A binder for this thioredoxin family protein from Cyclobacterium has to cope with a chemically mixed surface. Leucines, methionines and aromatic rings lie among lysines and carboxylates, and an exposed strand offers backbone groups that need hydrogen-bond partners in place of water.

Target sequence: MEIMEPLTLKKYLNENPAVLIYFFGEGCGVCQVLYPKIKKLITDEFPKIDLLKLDAGHHLKLAAQLRMLSVPGILLFMEGKEVFRSNGLVSITDIQAQIARPYGFLYGE

Starting nanobody (VHH), 115 residues: QVQLQESGGGLVQAGGSLRLSCAVSGITIINSSAYWYRQAPGKQRELVAIIGSNGGTTYADSAKGRFTISRDNTKNTVYLQMDNLKPEDTAVYYCNANDDTGSYWGQGTQVTVSS

Modelled complex:
Amino acid sequence: MEIMEPLTLKKYLNENPAVLIYFFGEGCGVCQVLYPKIKKLITDEFPKIDLLKLDAGHHLKLAAQLRMLSVPGILLFMEGKEVFRSNGLVSITDIQAQIARPYGFLYGE
Amino acid sequence: QVQLQESGGGLVQAGGSLRLSCAVSGITIINSSAYWYRQAPGKQRELVAIIGSNGGTTYADSAKGRFTISRDNTKNTVYLQMDNLKPEDTAVYYCNANDDTGSYWGQGTQVTVSS
Repeated sequence: MEIMEPLTLKKYLNENPAVLIYFFGEGCGVCQVLYPKIKKLITDEFPKIDLLKLDAGHHLKLAAQLRMLSVPGILLFMEGKEVFRSNGLVSITDIQAQIARPYGFLYGE
Repeated sequence: QVQLQESGGGLVQAGGSLRLSCAVSGITIINSSAYWYRQAPGKQRELVAIIGSNGGTTYADSAKGRFTISRDNTKNTVYLQMDNLKPEDTAVYYCNANDDTGSYWGQGTQVTVSS
């Protein structure tokens, strides 16, 4: 497995106002079930967020720098700062509520 | 079955342009992120361009101002427009897309920039 340098991904987080990273891994059944729900949530309710889906096994340096310990990992960045993270053990409703507050602050919604 | 097929590479003179295409089948890229990477001989594969689900883009410093990533959701295709090419852009270029089941890569397209 080739491990890639995180420089361009870190630039993305700093250059885009709202980014949600979804980390997944090979063979992660929970990741498969949860991702469509997250994608639909972002598309329908938080359309100004850019969603990145990343294989944690290909991005081990970034995952380590973010202290991401397991998959799935759901990390929201706004203006280059981490404002929320989840491991997917909470309901999609709880995730929605956690995104809505900082999203409303940033975009006045 | 998921398949990614890069095309559009080739030999070009320095200062020239190429447009790479990545045709995606088996998954949809609508409202998804997509990535272009490259790997020169003896070097690590590097990420050169990102387009996020909402269209936000970022480029590696070596590519900024010269490369443009885009996608066409109706053709399920990702593009990399490369302008003002330099010999140091010589590499195999790969696209990457992900779905619920995994990470998928094309086999790559060779770009060779001669002086």

All structures and effects described here come from computation, and none from experiment. Numbering is sequential along each chain and follows no antibody scheme.

In the starting model, the binder's three CDRs lie along the target strand running from D50 to L54. CDR2 also covers the target helix bearing T8, L9, K11 and Y12, while framework residues meet the target's N-terminus. Each design is built on the baseline, the best design so far, and compared with it. Mutations always refer to the binder.

In the presence of G55→Y/T58→L, predicted binding to the target appears greatly diminished. Both positions are in CDR2. Residue 55 keeps its backbone hydrogen bond to target D50, and the new ring finds no partner. Leucine at 58 adds contact with target T8, but cannot make threonine's hydrogen bonds to target E15 and N16. Binder L47 and I50 also leave target L9. The lost polar contacts may contribute, though the two mutations cannot be separated.

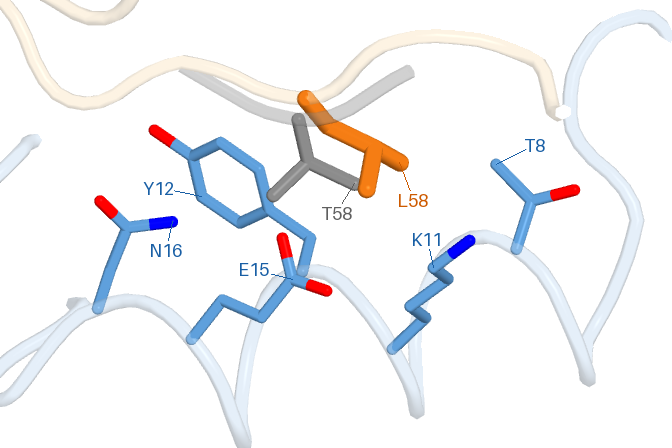
T58→L near target T8, K11, Y12, E15 and N16, with the old side chain gray, the new one orange and target residues blue. The close-ups each come from a single predicted structure, whose polar contacts are dashed; the text follows the consensus of the predictions, so the two can differ.

For the N54→R variant, the computed affinity declines. Arginine in this CDR2 position preserves the hydrogen bonds to target D50 and the P47 backbone, and rests against target P47 instead of K48. It forms no salt bridge with D50. Farther off, binder L47 and I50 shift from target L9 to M4, and binder Y37 loses its bond to target H59. The cost may come from this reseating, since little is lost locally.

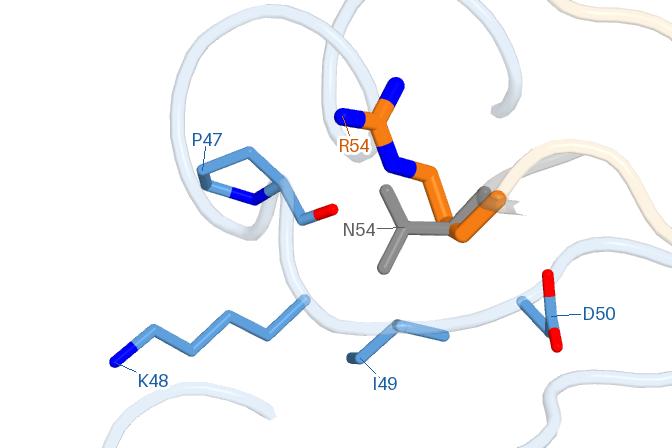
N54→R beside target P47, K48, I49 and D50.

Flagging D99→Y: predicted to be looser than the baseline. This CDR3 residue bonds to target K53 through its backbone both before and after. In CDR1, however, binder S33 loses its contacts with target L52 and K53, and binder Y35 comes away from target L54. The ring seems to disturb the neighboring loop while gaining nothing itself.

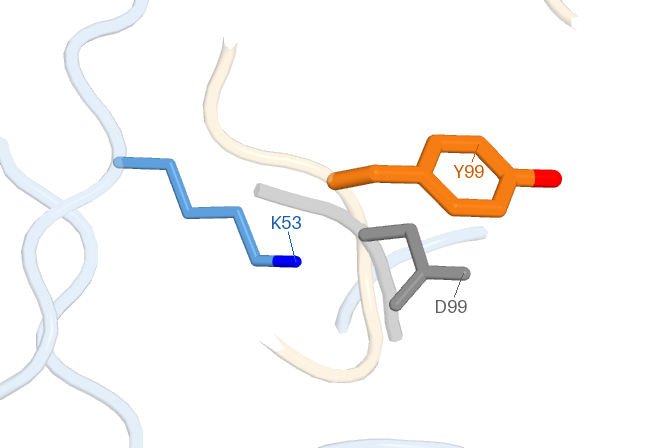
D99→Y with target K53.

The binder is altered by S32→A/I50→V/N98→V. Its modelled grip is thereby loosened sharply, and no reliable bound arrangement emerges. In the baseline, S32 hydrogen-bonds to target K39, I50 lies against target T8, L9 and Y12, and N98 touches target F24 and bonds to the K53 backbone. The mutations remove polar groups from CDR1 and CDR3 and shorten a hydrophobic contact in CDR2. Any of these could be responsible.

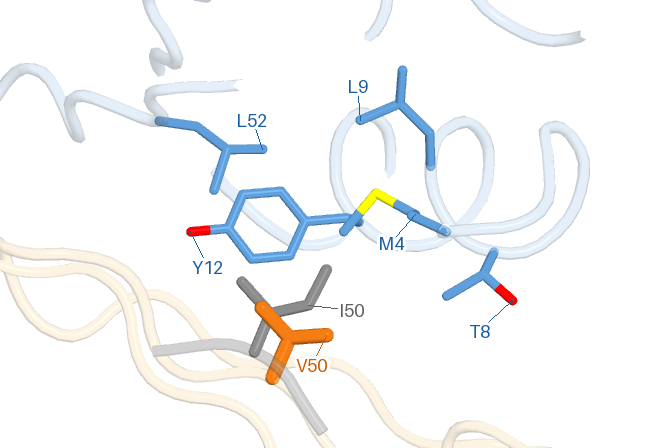
I50→V among target M4, T8, L9, Y12 and L52.

With Y35→H present, predicted binding appears much weaker, and the model cannot place the binder with confidence. Binder Y35, in CDR1, hydrogen-bonds to the backbone of target K53 while lying against target L54. Histidine is also aromatic and polar, but shorter, and probably cannot do both jobs. Since this mutation stands alone, it singles out the tyrosine as important.

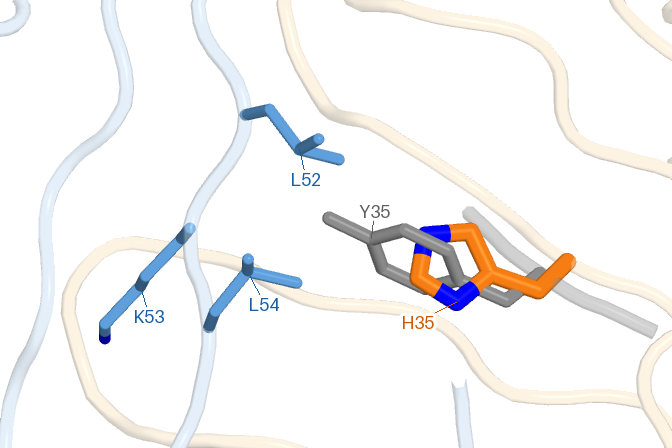
Y35→H facing target L52, K53 and L54.

For the G55→D variant, the predicted affinity improves. The backbone bond from this CDR2 position to target D50 persists, the carboxylate acquires no partner, and binder Y37 loses its bond to target H59. The contacts do not explain the gain. Aspartate often suits tight turns and may steady this one. G55→D enters the baseline.

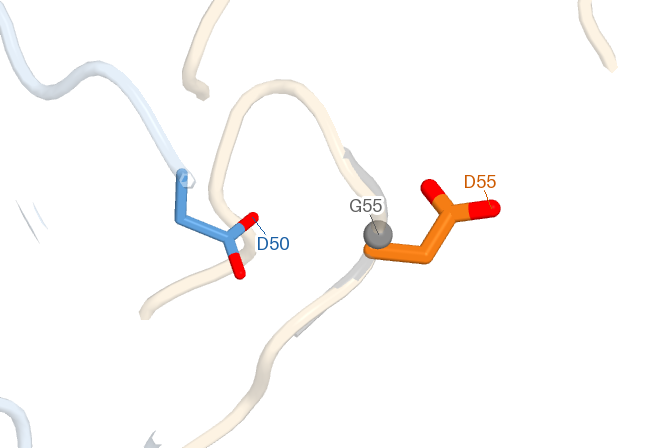
G55→D next to target D50.

Flagging N54→R/Y59→E: expected to be far tighter than the baseline. R54 gives up asparagine's bond to the target K48 backbone, rests on target P47 and D50, and keeps the backbone bond to D50. E59, also in CDR2, retains a backbone bond to target K11. Binder R45 and A60 gain contact with target I3 and T8, while binder N98 loses its bond to K53.

Arginine alone was unfavorable earlier, so the benefit may come from E59, whose charge suits the nearby lysine despite forming no salt bridge, or from R54 now having D55 beside it. Both mutations are carried forward.

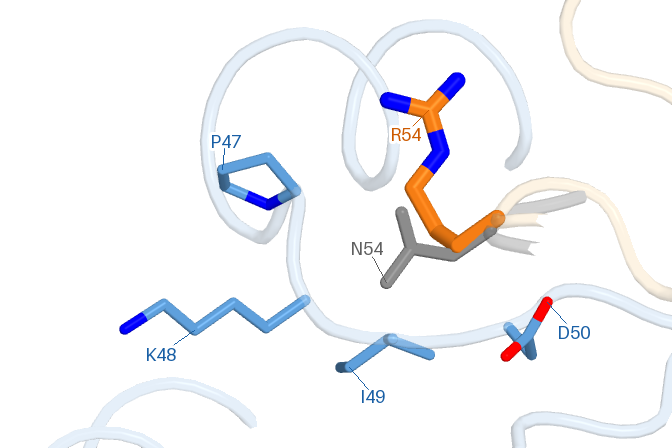
N54→R with target P47, K48, I49 and D50.

The binder is altered by S33→T/G102→P, and its predicted hold on the target becomes much looser. Threonine in CDR1 stays against target L52, but its hydrogen bond goes to the backbone of target L51 instead of K53. Proline in CDR3 loses glycine's faint contact with K53. Binder R45 also detaches from target I3 and M4. Either the added branch or the stiffer loop could be shifting the fit.

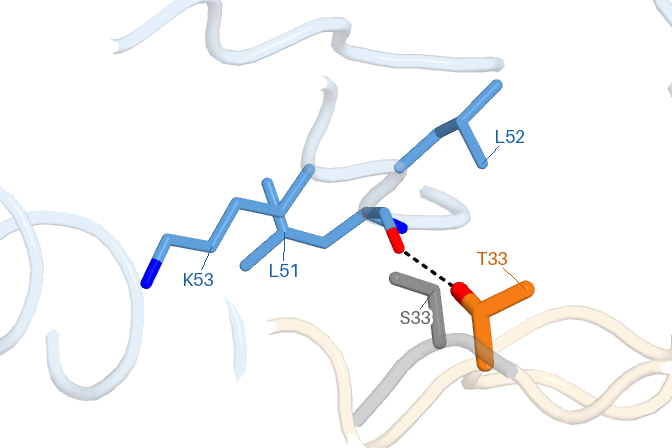
S33→T along target L51, L52 and K53.

In the presence of Y35→L/G52→H, modelled binding appears severely diminished, with no dependable docking. Leucine has no hydroxyl to continue binder Y35's bond to the target K53 backbone. G52, in CDR2, sits close enough to target Y12 for a backbone hydrogen bond, and a histidine ring may crowd that approach. Either mutation might suffice.

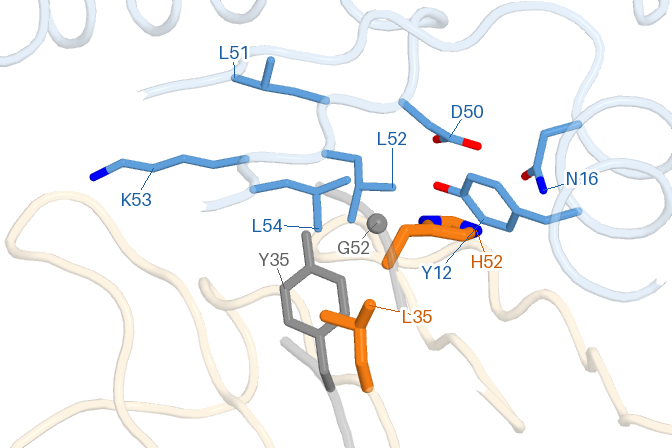
G52→H and Y35→L near target Y12, N16, D50, L51, L52, K53 and L54.

For the S53→F/D100→T/T101→N variant, the computed affinity falls. Phenylalanine in CDR2 keeps the backbone bonds to target D50 and L51 and reaches target K39, but lacks the hydroxyl that bonded to L51. In CDR3, T100 adds contact with target Y35 and K53 while giving up the salt bridge to K39, and N101 only grazes the target. Binder S32 loses K39 too. The new packing apparently fails to repay the lost polar interactions.

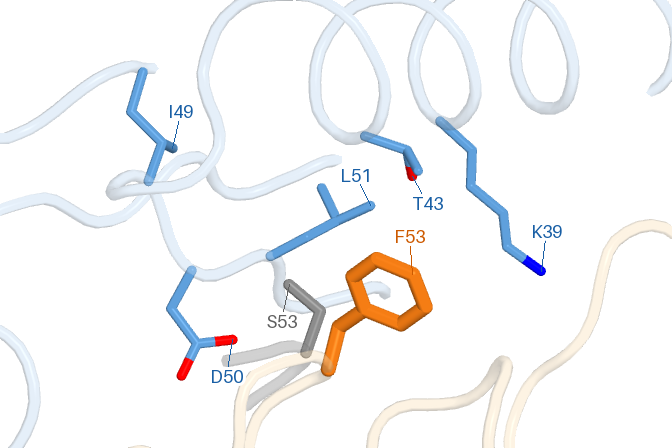
S53→F among target K39, T43, I49, D50 and L51.

Flagging I50→P/S53→N/D55→S, all in CDR2: probably looser than the baseline, by prediction. Proline still touches target Y12 and L52 but no longer reaches T8 and L9. N53 preserves the backbone pairing and loses serine's side-chain bond to target L51, while S55 bonds to target D50. Reduced cover of the helix is a plausible cause, although this design also removes the previously favorable aspartate.

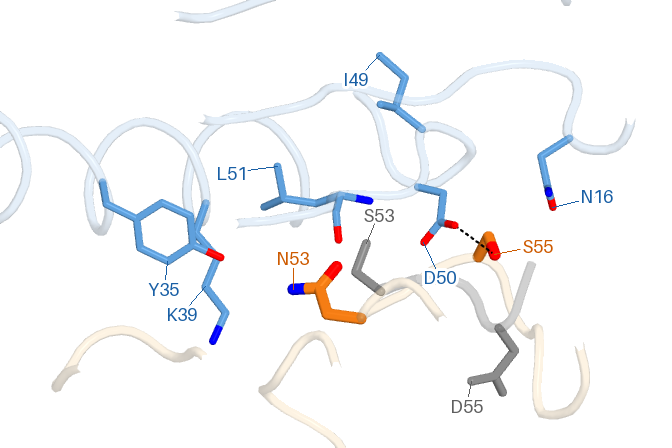
S53→N and D55→S near target N16, Y35, K39, I49, D50 and L51.

The binder is altered by R54→K/N98→D/D99→K. Its computed grip is thereby greatly loosened. Locally, little seems amiss: K54 keeps arginine's contacts and bonds to the target P47 backbone, D98 adds a bond to target Y35, and K99 keeps its backbone bond to target K53. Yet binder S53, D55 and G56 lose backbone bonds to target L51 and D50. That frayed pairing may be the cost, and a new lysine beside target K53 could add repulsion.

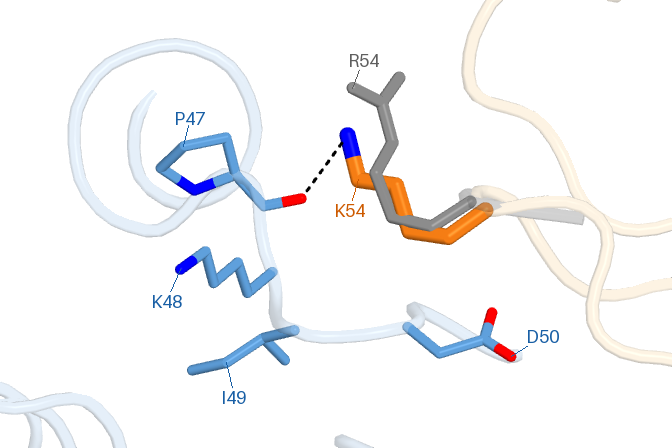
R54→K beside target P47, K48, I49 and D50.

With Y35→S/T57→I present, predicted binding appears strongly reduced. Serine retains a hydroxyl but makes no lasting contact with the target, so the tyrosine's interactions with target K53 and L54 disappear. Position 57 in CDR2 only brushes target Y12, E15 and N16 with either side chain. Together with the histidine result, this points to position 35 as the likelier cause.

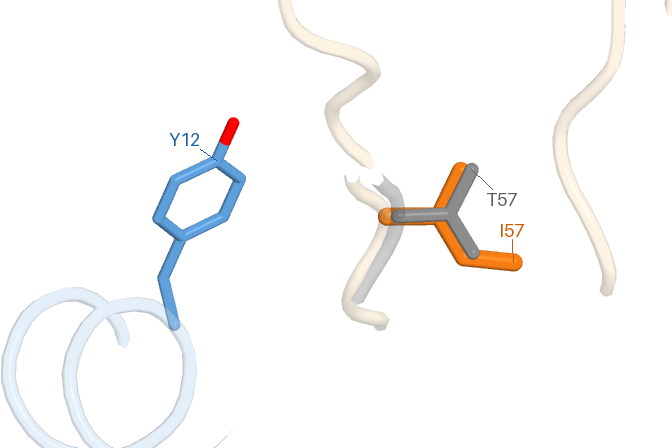
T57→I near target Y12.

For the N31→D/E59→Y/T101→D variant, the predicted affinity drops steeply. The new aspartates sit at the rim, D31 in CDR1 skimming target K39 and T43, and D101 in CDR3 skimming target Q32. Y59 keeps the backbone bond to target K11. Elsewhere, binder R45, I50 and G52 lose contacts with target I3, T8 and Y12, respectively. The mutated residues' own contacts do not account for so large a fall.

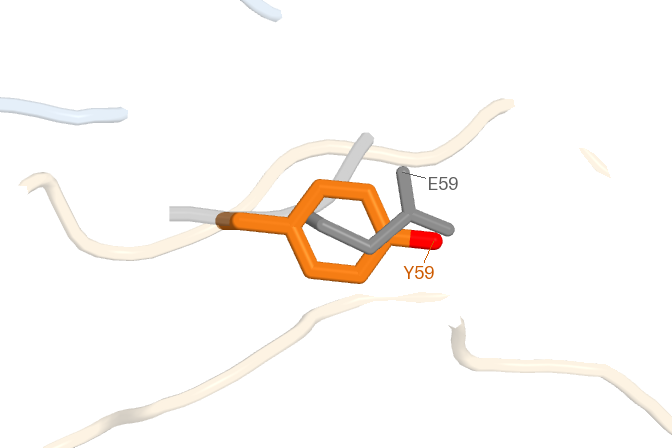
E59→Y, with no target residue near enough to be drawn.

Flagging Y35→E/G52→Y/D100→N: predicted to be far looser than the baseline, with no trustworthy model of the complex. Glutamate puts a charge where the binder's ring lay against target L54, tyrosine adds bulk where glycine approached target Y12, and asparagine removes the charge that paired with target K39. All three are plausible liabilities.

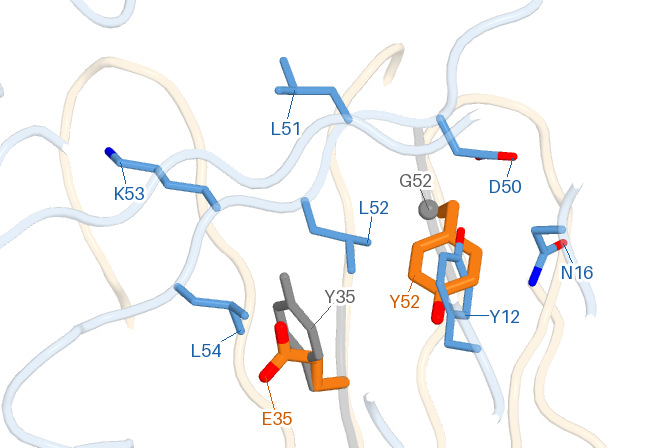
G52→Y and Y35→E, overlaid on the baseline pose, with target Y12, N16, D50, L51, L52, K53 and L54.

The binder is altered by G52→Y alone. Its predicted grip is thereby loosened drastically, and its position on the target is again unresolved. This isolates position 52. The glycine lies where target Y12 meets the D50–L52 stretch, and there is probably no room for a ring between the two proteins.

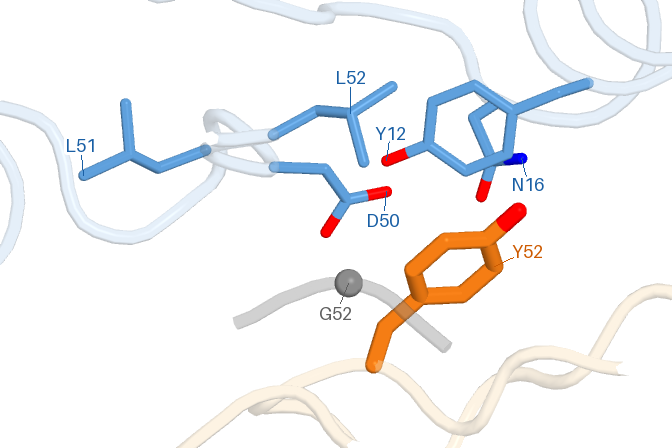
G52→Y amid target Y12, N16, D50, L51 and L52.

In the presence of S32→P/G52→L/D55→E, computed binding appears greatly diminished, and no convincing complex forms. Proline removes the hydroxyl that bonded to target K39, and glutamate lengthens a residue that met target D50 through its backbone. Leucine at 52 is not tested alone, but the result fits the idea that bulk beside target Y12 is poorly tolerated, whether aromatic or aliphatic.

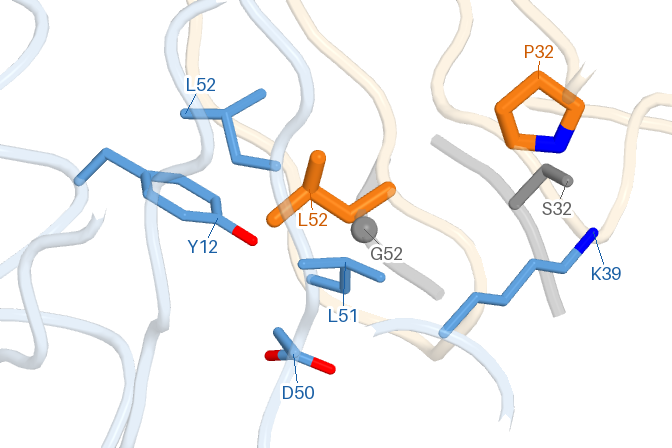
G52→L and S32→P near target Y12, K39, D50, L51 and L52.

For the S32→D/T58→G/E59→Y variant, the predicted affinity improves. D32 turns serine's hydrogen bond with target K39 into a salt bridge, and also touches and bonds to target Y35. G58 gives up threonine's packing on the helix and its bond to target E15, while Y59 loses the backbone bond to target K11. Neighbors take up new roles: binder T57 bonds to target N16, K64 pairs with target E15, and L47 pairs its backbone with target M4. Binder G52 and D55 lose their backbone bonds.

The charge pairing at 32 is an attractive explanation, but it is not isolated, and glycine may let CDR2 settle differently. All three mutations join the baseline, restoring the original tyrosine at 59.

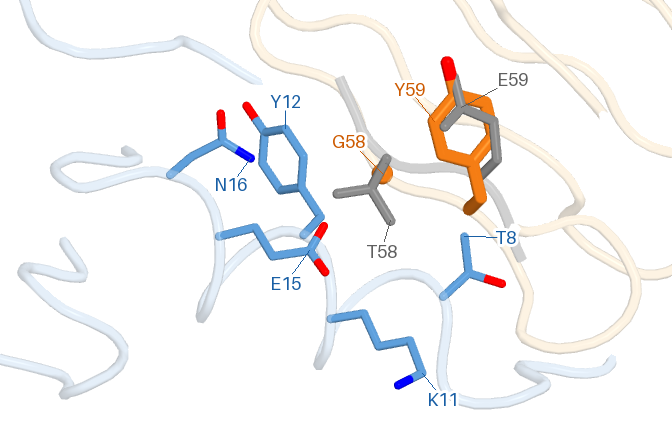
T58→G and E59→Y beside target T8, K11, Y12, E15 and N16.

Flagging Y59→F: in the model, probably indistinguishable from the baseline. Either ring only grazes target T8 and K11, so the hydroxyl seems dispensable. Binder Y37 regains its bond to target H59 with no evident benefit. The baseline keeps tyrosine.

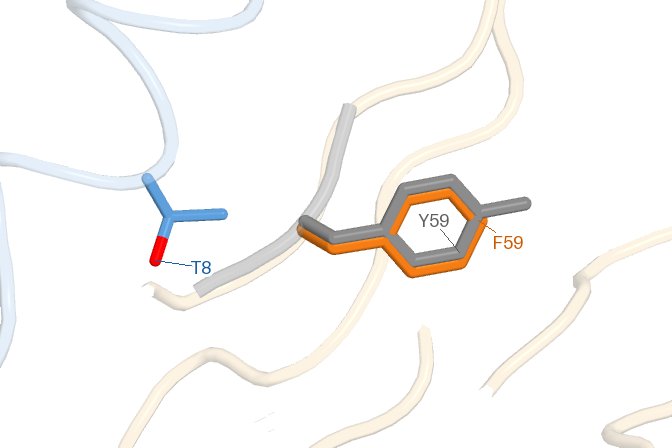
Y59→F near target T8.

The best design overall carries S32→D/N54→R/G55→D/T58→G. It is predicted to bind far better than the starting nanobody, with a confidently modelled interface.

Final sequence: QVQLQESGGGLVQAGGSLRLSCAVSGITIINDSAYWYRQAPGKQRELVAIIGSRDGTGYADSAKGRFTISRDNTKNTVYLQMDNLKPEDTAVYYCNANDDTGSYWGQGTQVTVSS

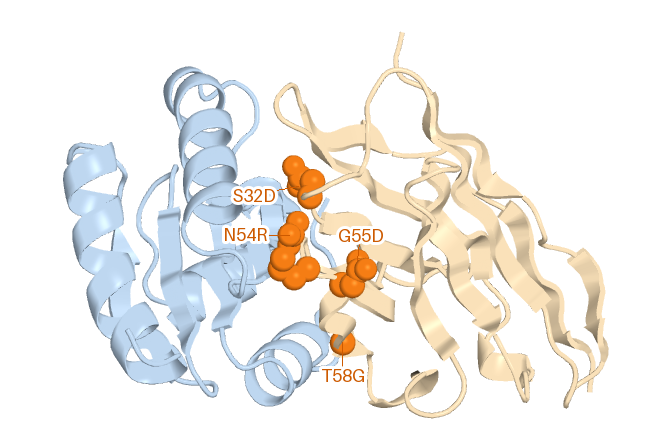
The whole final complex, with the target pale blue, the binder pale orange and side chains that differ from the start shown as orange spheres.

The predictions favor a binder that closely follows the target's D50–L54 strand. Binder position 35 wants tyrosine, long enough to bond to the target K53 backbone while covering L54, and position 52 wants glycine. Every design that replaces either is predicted to be much weaker. Small hydroxyl side chains at 33 and 53 serve the strand's backbone, and isoleucine at 50 covers target T8, L9, Y12 and L52, although the evidence for these comes from combined mutations.

Around this center, the models favor complementary charges: binder D32 and D100 at target K39, D61 at target K11, and K64 at target E15. Aspartate at 55 helps for reasons the contacts leave unclear. Arginine at 54 and glycine at 58 are supported only in combination with other changes, and position 59 accepts tyrosine or phenylalanine in the final setting. The predictions argue against bulk at 52, a shorter side chain at 35, tyrosine at 99, and new packing bought at the expense of hydrogen bonds to the strand or the salt bridge to target K39.